The target was the organic solvent tolerance-like N-terminal domain-containing protein from Acidobacteriota.

Target sequence: MDRVLRILMVLLAACPLHALKARPASDDIEDITGKYHFLSADDKLAILEEEGKLKGYIDVYQGEEESDVVLSYPIALGWRKKDHVEFKTGKIHQKYYRFTGAAERGSGHEQADPDYLRLVGDLEIVTVRGGGQEAVERRRVVFKSMGKSEGAEGE

Starting minibinder sequence: QSVVERIFSKIKDYYLSGGDIEDLVEYLLKNDEKEEEVEVKIKKDPDYYEIYVRHKGRTYKLVISKND

The two are predicted to dock like this:
């Protein structure tokens, strides 16, 4: 069924000038698949979107001088409808993430550019405490998509 | 791109493909023997898996949450 998506892109290519590669800065975002900077420069949010359903993970690096430790929080439930984006992760060490917001075009002109897309909204950092109580830290965030060179470094 | 980074990426890619966490554990055990001088160990917790990769005397740790 990848053909249905390709057929839609062929219709968009009816005007084959280079302007069609960088969709004009409108609110019509078709796909938010990509890698995004998370809370720190080393942490990452990777999203795979399939028909509005979001899969992916948040990587939080906790490396010390002796060993590298990565906490990977897979998206347990996530979806996009138009610009609206929501997702919730699994839990590690009594902590998980929850996001509600919108997808926007950023300052990047092409998909390979840094900041081509942004996820703008509220991030909840949830800690489950003793006794089952949840402590919620809520932050206003902007997650910016990584450029091709940023997402491609091997080390 | 290190061998360890490729192994962790394979784990995440398997998960993104809709792989079951139990199948992920079995996948890691099978792939331990295909990587050059790499040992893979899995520890379970109610909420997550801890995957340890030992390569060239150094240990790397990936913690991946369950219920994904």
């Amino acid at each position: 069924m990848d053909r249905v998506l390709r057929i839609l892109m062929v219709l968009l290519a009816a005007c084959p000038l280079h302007a069609l590669k960088a969709r004009p800065a409108s609110d019509d975002i078709e796909d938010i698949t990509g890698k995004y900077h998370f809370l720190s420069a080393d942490d990452k949010l990777a999203i795979l979107e399939e028909e509005g359903k979001l899969k992916g993970y948040i990587d939080v690096y906790q490396g010390e001088e002796e060993s590298d430790v990565v906490l990977s929080y897979p998206i347990a439930l996530g979806w996009r409808k138009k610009d609206h984006v929501e997702f919730k992760t699994g839990k590690i060490h009594q902590k998980y993430y929850r996001f509600t917001g919108a997808a926007e075009r950023g300052s990047g002109h092409e998909q390979a550019d840094p900041d081509y897309l942004r996820l703008v909204g509220d991030l909840e950092i949830v800690t489950v405490r003793g006794g089952g109580q949840e402590a919620v830290e809520r932050r206003r965030v902007v997650f910016k998509s990584m450029g091709k060179s940023e997402g491609a470094e091997g080390e | 791109q290190s061998v360890v980074e490729r192994i962790f990426s394979k784990i995440k890619d398997y998960y993104l493909s809709g792989g079951d966490i139990e199948d992920l554990v079995e996948y890691l055990l099978k792939n331990d023997e295909k990587e050059e001088e790499v040992e893979v160990k899995i520890k379970k917790d109610p909420d997550y898996y801890e995957i340890y990769v030992r390569h060239k005397g150094r240990t790397y740790k990936l913690v991946i949450s369950k219920n994904d």

All structures and binding effects described here came from computation, not from measurement.

The first candidate carried N67L, and its predicted binding outperformed that of the starting design. Asn67, in a loop near the binder's C-terminus, had only grazed the target's Ala76, whereas leucine packed against the target's Pro74. A proline ring offers a nonpolar surface, which probably suited a hydrocarbon side chain better than an amide. This candidate became the incumbent, the design on which further substitutions were made.

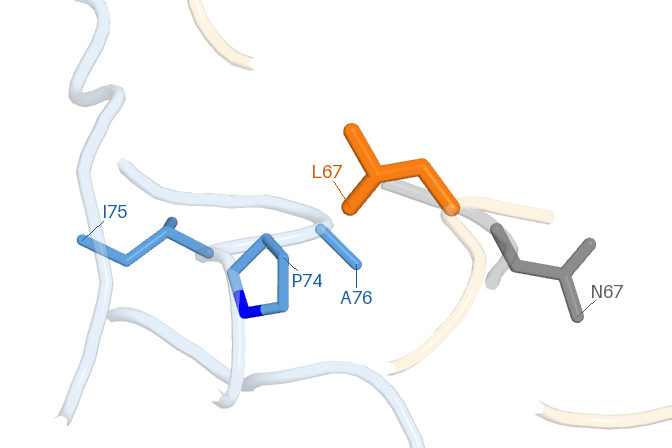
N67L beside target Pro74, Ile75 and Ala76, with the old side chain in gray, the new one in orange and the target's residues in blue. Here and below, any dashes link polar atoms that lie close in one sampled model; the text counts only contacts that most of the models share.

In the I64L variant, the binder's modelled hold on the target was essentially unchanged. Ile64, on the binder's third strand, lay against the target's Ser72 and Pro74, and leucine kept only the proline contact. The two isomers are alike in size and hydrophobicity, which may have made them nearly interchangeable here. The incumbent kept isoleucine.

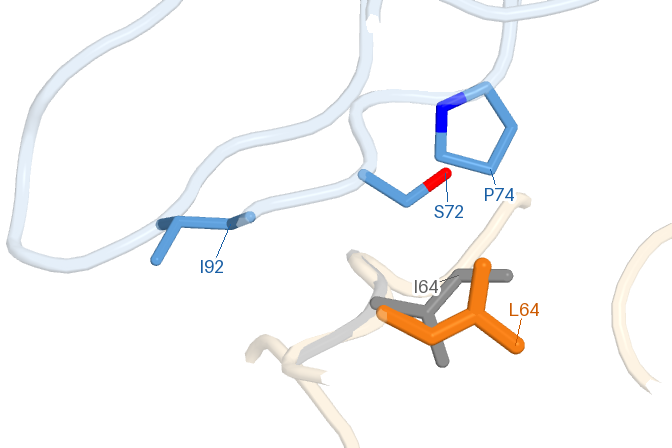
I64L with target Ser72, Pro74 and Ile92.

The predicted effect of K61L+S65A on affinity was beneficial. Both positions lay on the third strand, which paired with the target through backbone hydrogen bonds. Before and after, residue 61 bonded to the target's Asp68 and Val70 and rested on Val69, while residue 65 bonded to the target's Ser72 and fitted against Gly90, Lys91 and Ile92. With the partners unchanged, the gain may have come from placing less polar side chains against valine and isoleucine, although neither substitution could be credited alone. Both were carried forward.

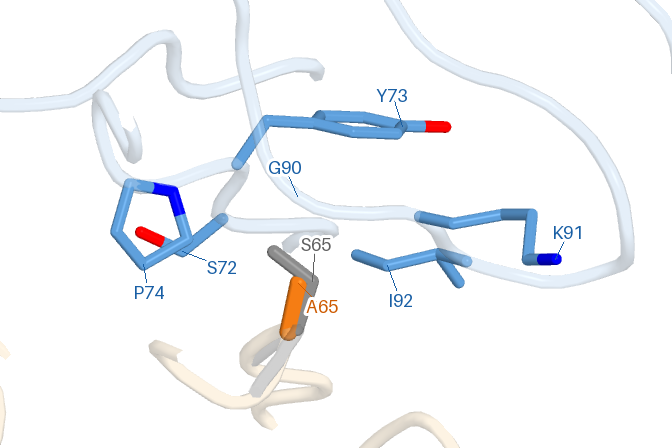
S65A among target Ser72, Pro74, Gly90, Lys91 and Ile92.

The binder bearing A65Y was predicted to engage the target far less tightly than the incumbent did. Ala65 had sat against the target's loop from Gly90 to Ile92, with its backbone bonded to the target's Ser72. With tyrosine, no reliable bound arrangement emerged, so new contacts could not be assigned. A plausible reading was that the ring had no room at a site where serine and alanine had fitted. Alanine stayed.

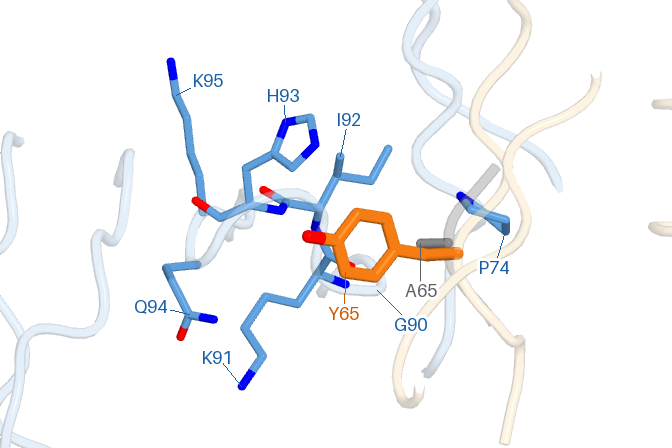
A65Y laid onto the earlier design's pose, with target Pro74 and Gly90 through Lys95.

The Y60M variant's computed binding paralleled the incumbent's. Tyrosine and methionine at this third-strand position both leaned on the target's Asp68, suggesting that the contact required neither an aromatic ring nor a hydroxyl group. The substitution was not adopted.

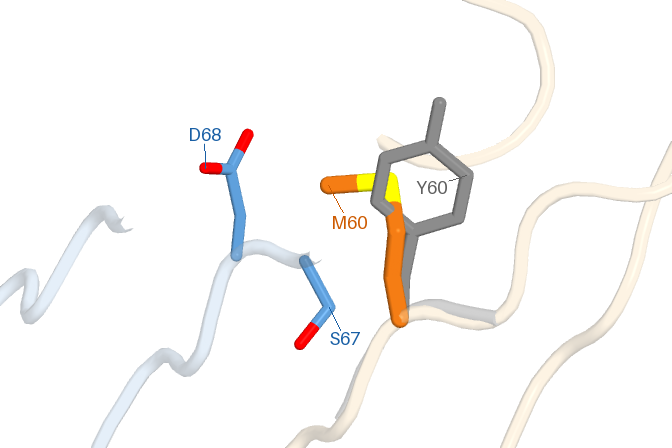
Y60M next to target Ser67 and Asp68.

In the V25L variant, the predicted hold on the target was about the same. Position 25 belonged to the binder's second helix and made no lasting contact with the target as either valine or leucine, so the extra carbon presumably added nothing to recognition. The incumbent stood.

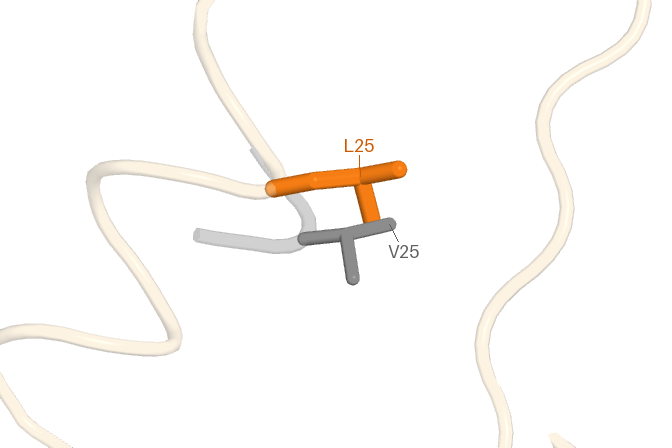
V25L, with no target residue near enough to be drawn.

No appreciable effect on affinity was expected from D47E. The binder's loop residue Asp47 formed a salt bridge with the target's Lys91, and the longer glutamate preserved that bridge while also packing against the lysine. Either acid seemed able to reach the positive charge. Aspartate was retained.

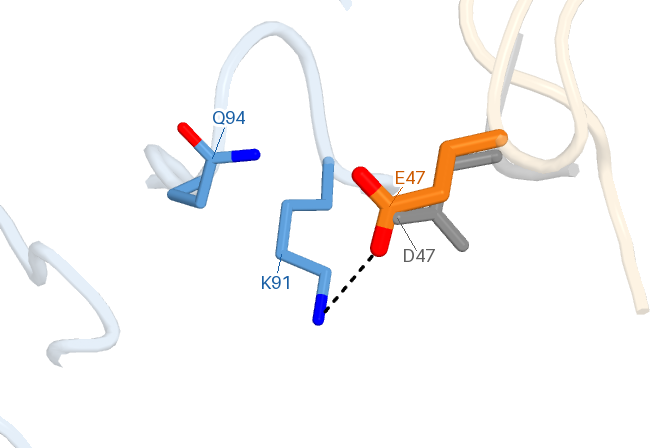
D47E with target Lys91 and Gln94.

The binder bearing V63D engaged the target less tightly in the model than the incumbent did. Val63, in the middle of the third strand, made backbone hydrogen bonds to the target's Val70 and Ser72 and set its side chain against Leu71 and Ile92. Aspartate kept these contacts, and the binder's Tyr15 even gained one with the target's Pro74. The likely cost was chemical: a carboxylate held against aliphatic side chains loses water and receives no polar partner in return. The candidate was set aside.

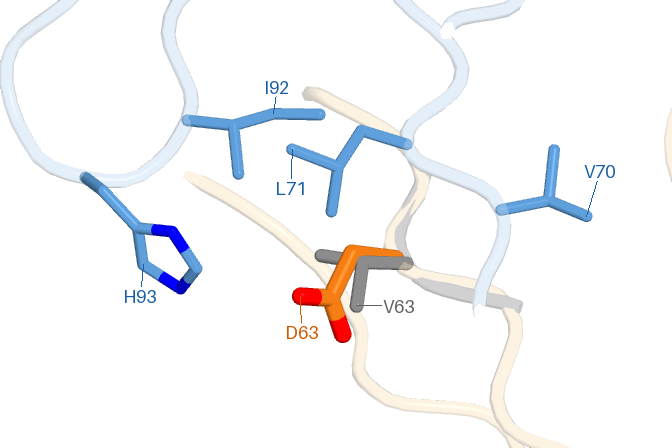
V63D among target Val70, Leu71, Ile92 and His93.

The S9E+L16I variant outperformed the incumbent in predicted binding. Both substitutions fell on the binder's first helix. Ser9 had scarcely reached the target's Glu155, whereas glutamate formed a salt bridge with the target's Lys35, despite lying near the like charge of Glu155. At position 16, isoleucine kept leucine's packing on the target's Gly56 and Tyr57 but gave up Pro74, against which the binder's Tyr15 now settled. The new ion pair was an attractive explanation, but its share could not be separated from that of the altered packing. Both substitutions entered the incumbent.

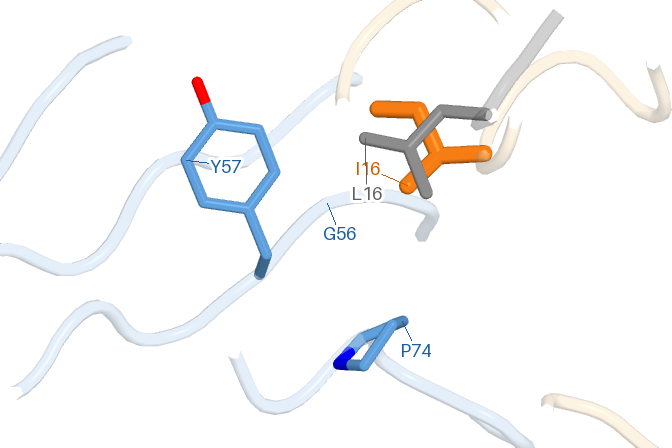
L16I beside target Gly56, Tyr57 and Pro74.

In the I64F variant, the binder's computed hold was weaker. Phenylalanine touched the target's Ser72 and Pro74, as isoleucine had, and the binder's neighboring Ala65 gained a contact with Pro74. The contacts alone did not explain the decline. Since leucine had been tolerated at this strand position, the larger, rigid ring may have fitted less comfortably than an aliphatic chain. Ile64 remained.

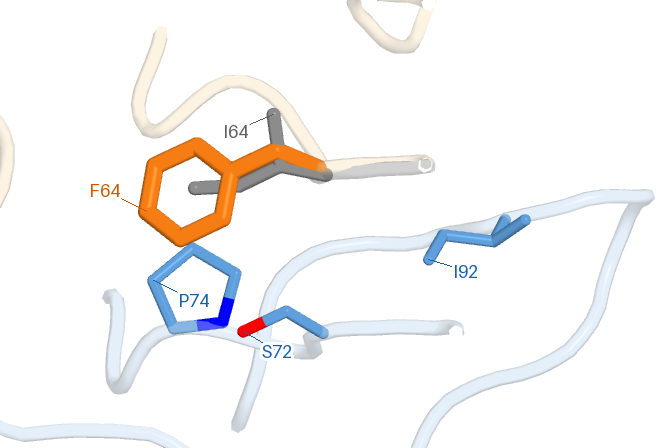
I64F with target Ser72, Pro74 and Ile92.

The predicted effect of I16W+A65W on affinity was severely detrimental. In the incumbent, Ile16 on the first helix met the target's Gly56 and Tyr57, and Ala65 on the third strand met its loop from Gly90 to Ile92. With tryptophan at both sites, the binder could not be placed on the target with confidence. Crowding at position 65 would have agreed with the A65Y result, but the part played by Trp16 remained unknown. Neither substitution was kept.

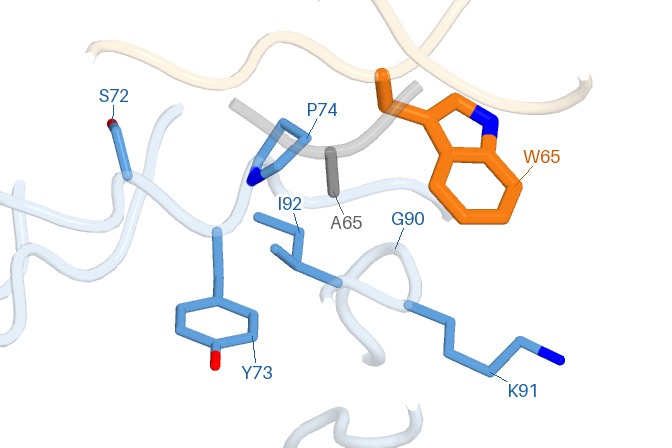
A65W among target Ser72, Pro74, Gly90, Lys91 and Ile92.

The binder bearing Y15R+L62W was expected to engage the target much less tightly than the incumbent did. Tyr15 on the first helix had covered the target's Pro74, a favorable kind of ring-to-ring contact, whereas arginine found no steady partner. On the third strand, tryptophan lay against the target's Val70, as Leu62 had. Elsewhere, the binder's Glu9 lost its salt bridge to target Lys35, and its Ile64 lost contact with target Pro74. These wider losses suggested a shift of helix and strand, which either substitution might have caused. The candidate was dropped.

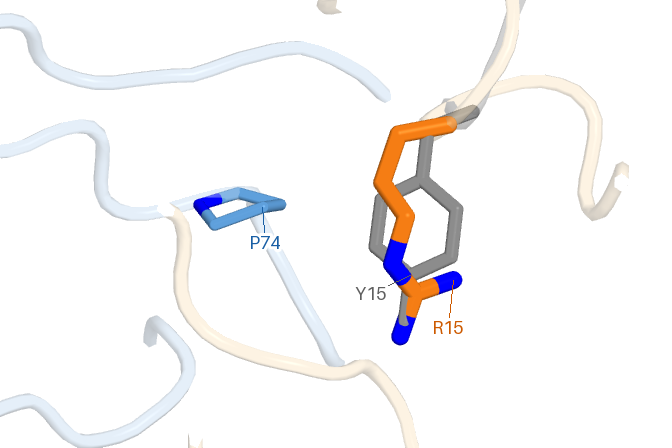
Y15R near target Pro74.

The N31E+D47E variant's modelled binding was on a par with the incumbent's. The binder's loop position 31 had no persistent target contact before or after. Glu47 maintained the salt bridge to the target's Lys91, this time without the packing that aspartate showed, again suggesting that the exact fit of this acid mattered little. The incumbent was unchanged.

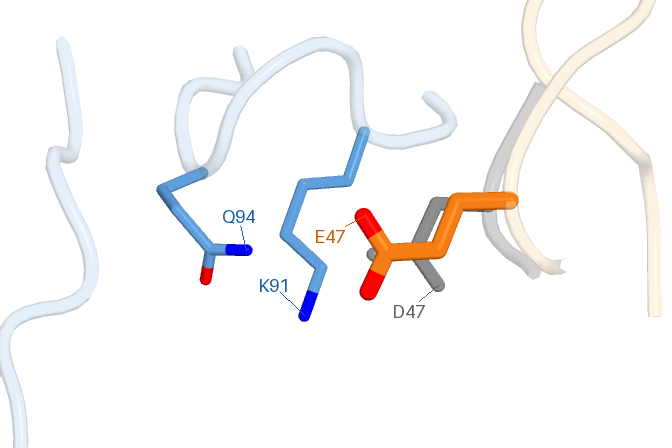
D47E alongside target Lys91 and Gln94.

In the I7V variant, the binder's predicted hold stayed much as it was. Although position 7 lay on the first helix, neither isoleucine nor valine steadily touched the target, which probably explained why losing a carbon made so little difference. Isoleucine was kept.

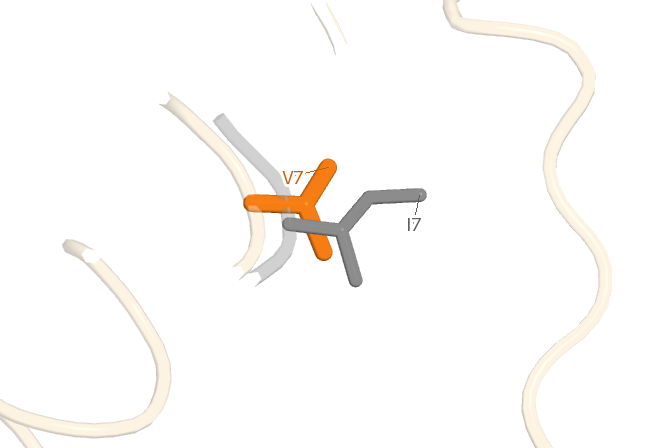
I7V, with no target residue close enough to appear.

Little or no effect on affinity was expected from D45K+D47E. Position 45, on the binder's first strand, made no sustained target contact with either charge. Glu47 reproduced aspartate's packing and salt bridge with the target's Lys91, so the nearby charge reversal apparently left that pairing undisturbed. Neither substitution was taken up.

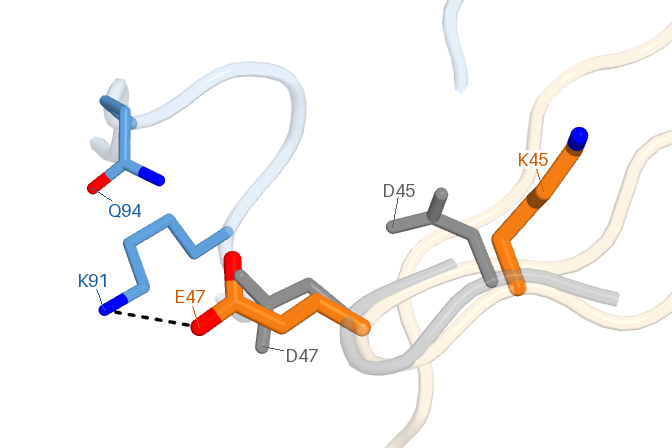
D45K+D47E with target Lys91 and Gln94.

The binder bearing V63L was predicted to engage the target about as tightly as the incumbent did. Leucine preserved the third strand's backbone bonds to the target's Val70 and Ser72 and the packing against its Leu71 and Ile92. Set beside V63D, this suggested that the site accepted a little extra bulk, provided the side chain stayed nonpolar. Valine remained in place.

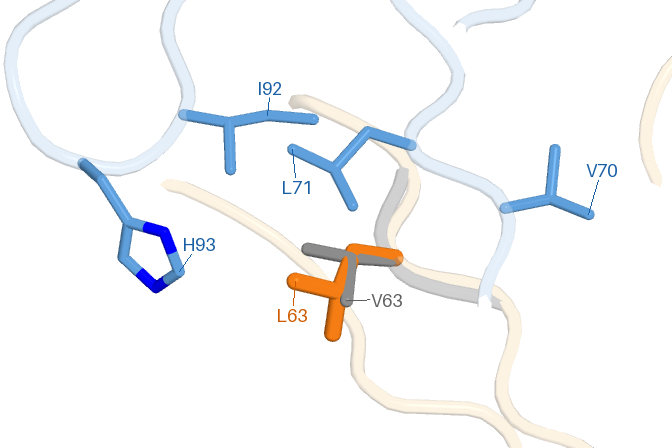
V63L among target Val70, Leu71, Ile92 and His93.

The best design overall was therefore the incumbent carrying S9E+L16I+K61L+S65A+N67L. Its predicted binding was far better than that of the starting design, and its interface was modelled with confidence.

Final sequence: QSVVERIFEKIKDYYISGGDIEDLVEYLLKNDEKEEEVEVKIKKDPDYYEIYVRHKGRTYLLVIAKLD

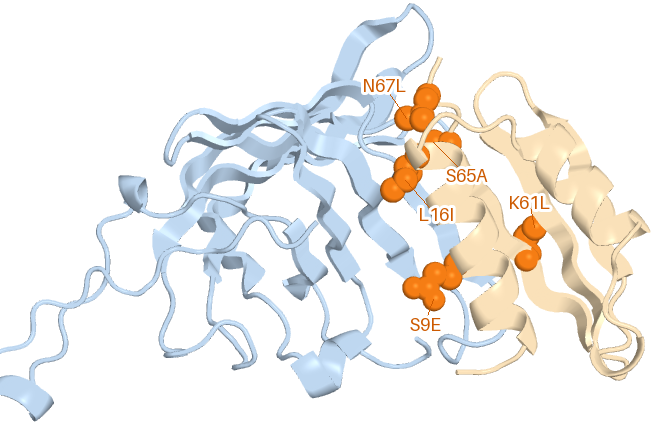
The whole final complex, with the target in pale blue, the binder in pale orange and the side chains that differ from the start as orange spheres.

Taken together, the predictions favored a binder whose third strand paired with the backbone of the target's Asp68, Val70 and Ser72 and presented nonpolar side chains of suitable size. The binder's Leu61 and Leu62 met the target's Val69 and Val70, respectively. Valine or leucine served at position 63 against target Leu71 and Ile92, and isoleucine or leucine served at 64 against target Pro74. Position 65 called for a small residue, alanine in the best design, beside the target's loop from Gly90 to Ile92. Leucine at 67, which finally lay on target Pro74 and Ala76, was the only substitution shown to help by itself.

The favored design also laid its first helix on the target, with binder Phe8 on target Val70, Tyr15 on target Pro74 and Ile16 on target Gly56 and Tyr57, while Tyr48 on its second strand packed against target Ile92 and hydrogen-bonded to His93. Complementary charges accompanied this packing: the binder's Glu9, Lys12, Asp47 and Arg58 paired with the target's Lys35, Asp59, Lys91 and Asp68, respectively, and either acid served at 47. Substitutions away from the interface brought no evident gain. The predictions disfavored a negative charge at 63, phenylalanine at 64 and, most strongly, a bulky aromatic residue at 65 or the combination of arginine at 15 with tryptophan at 62.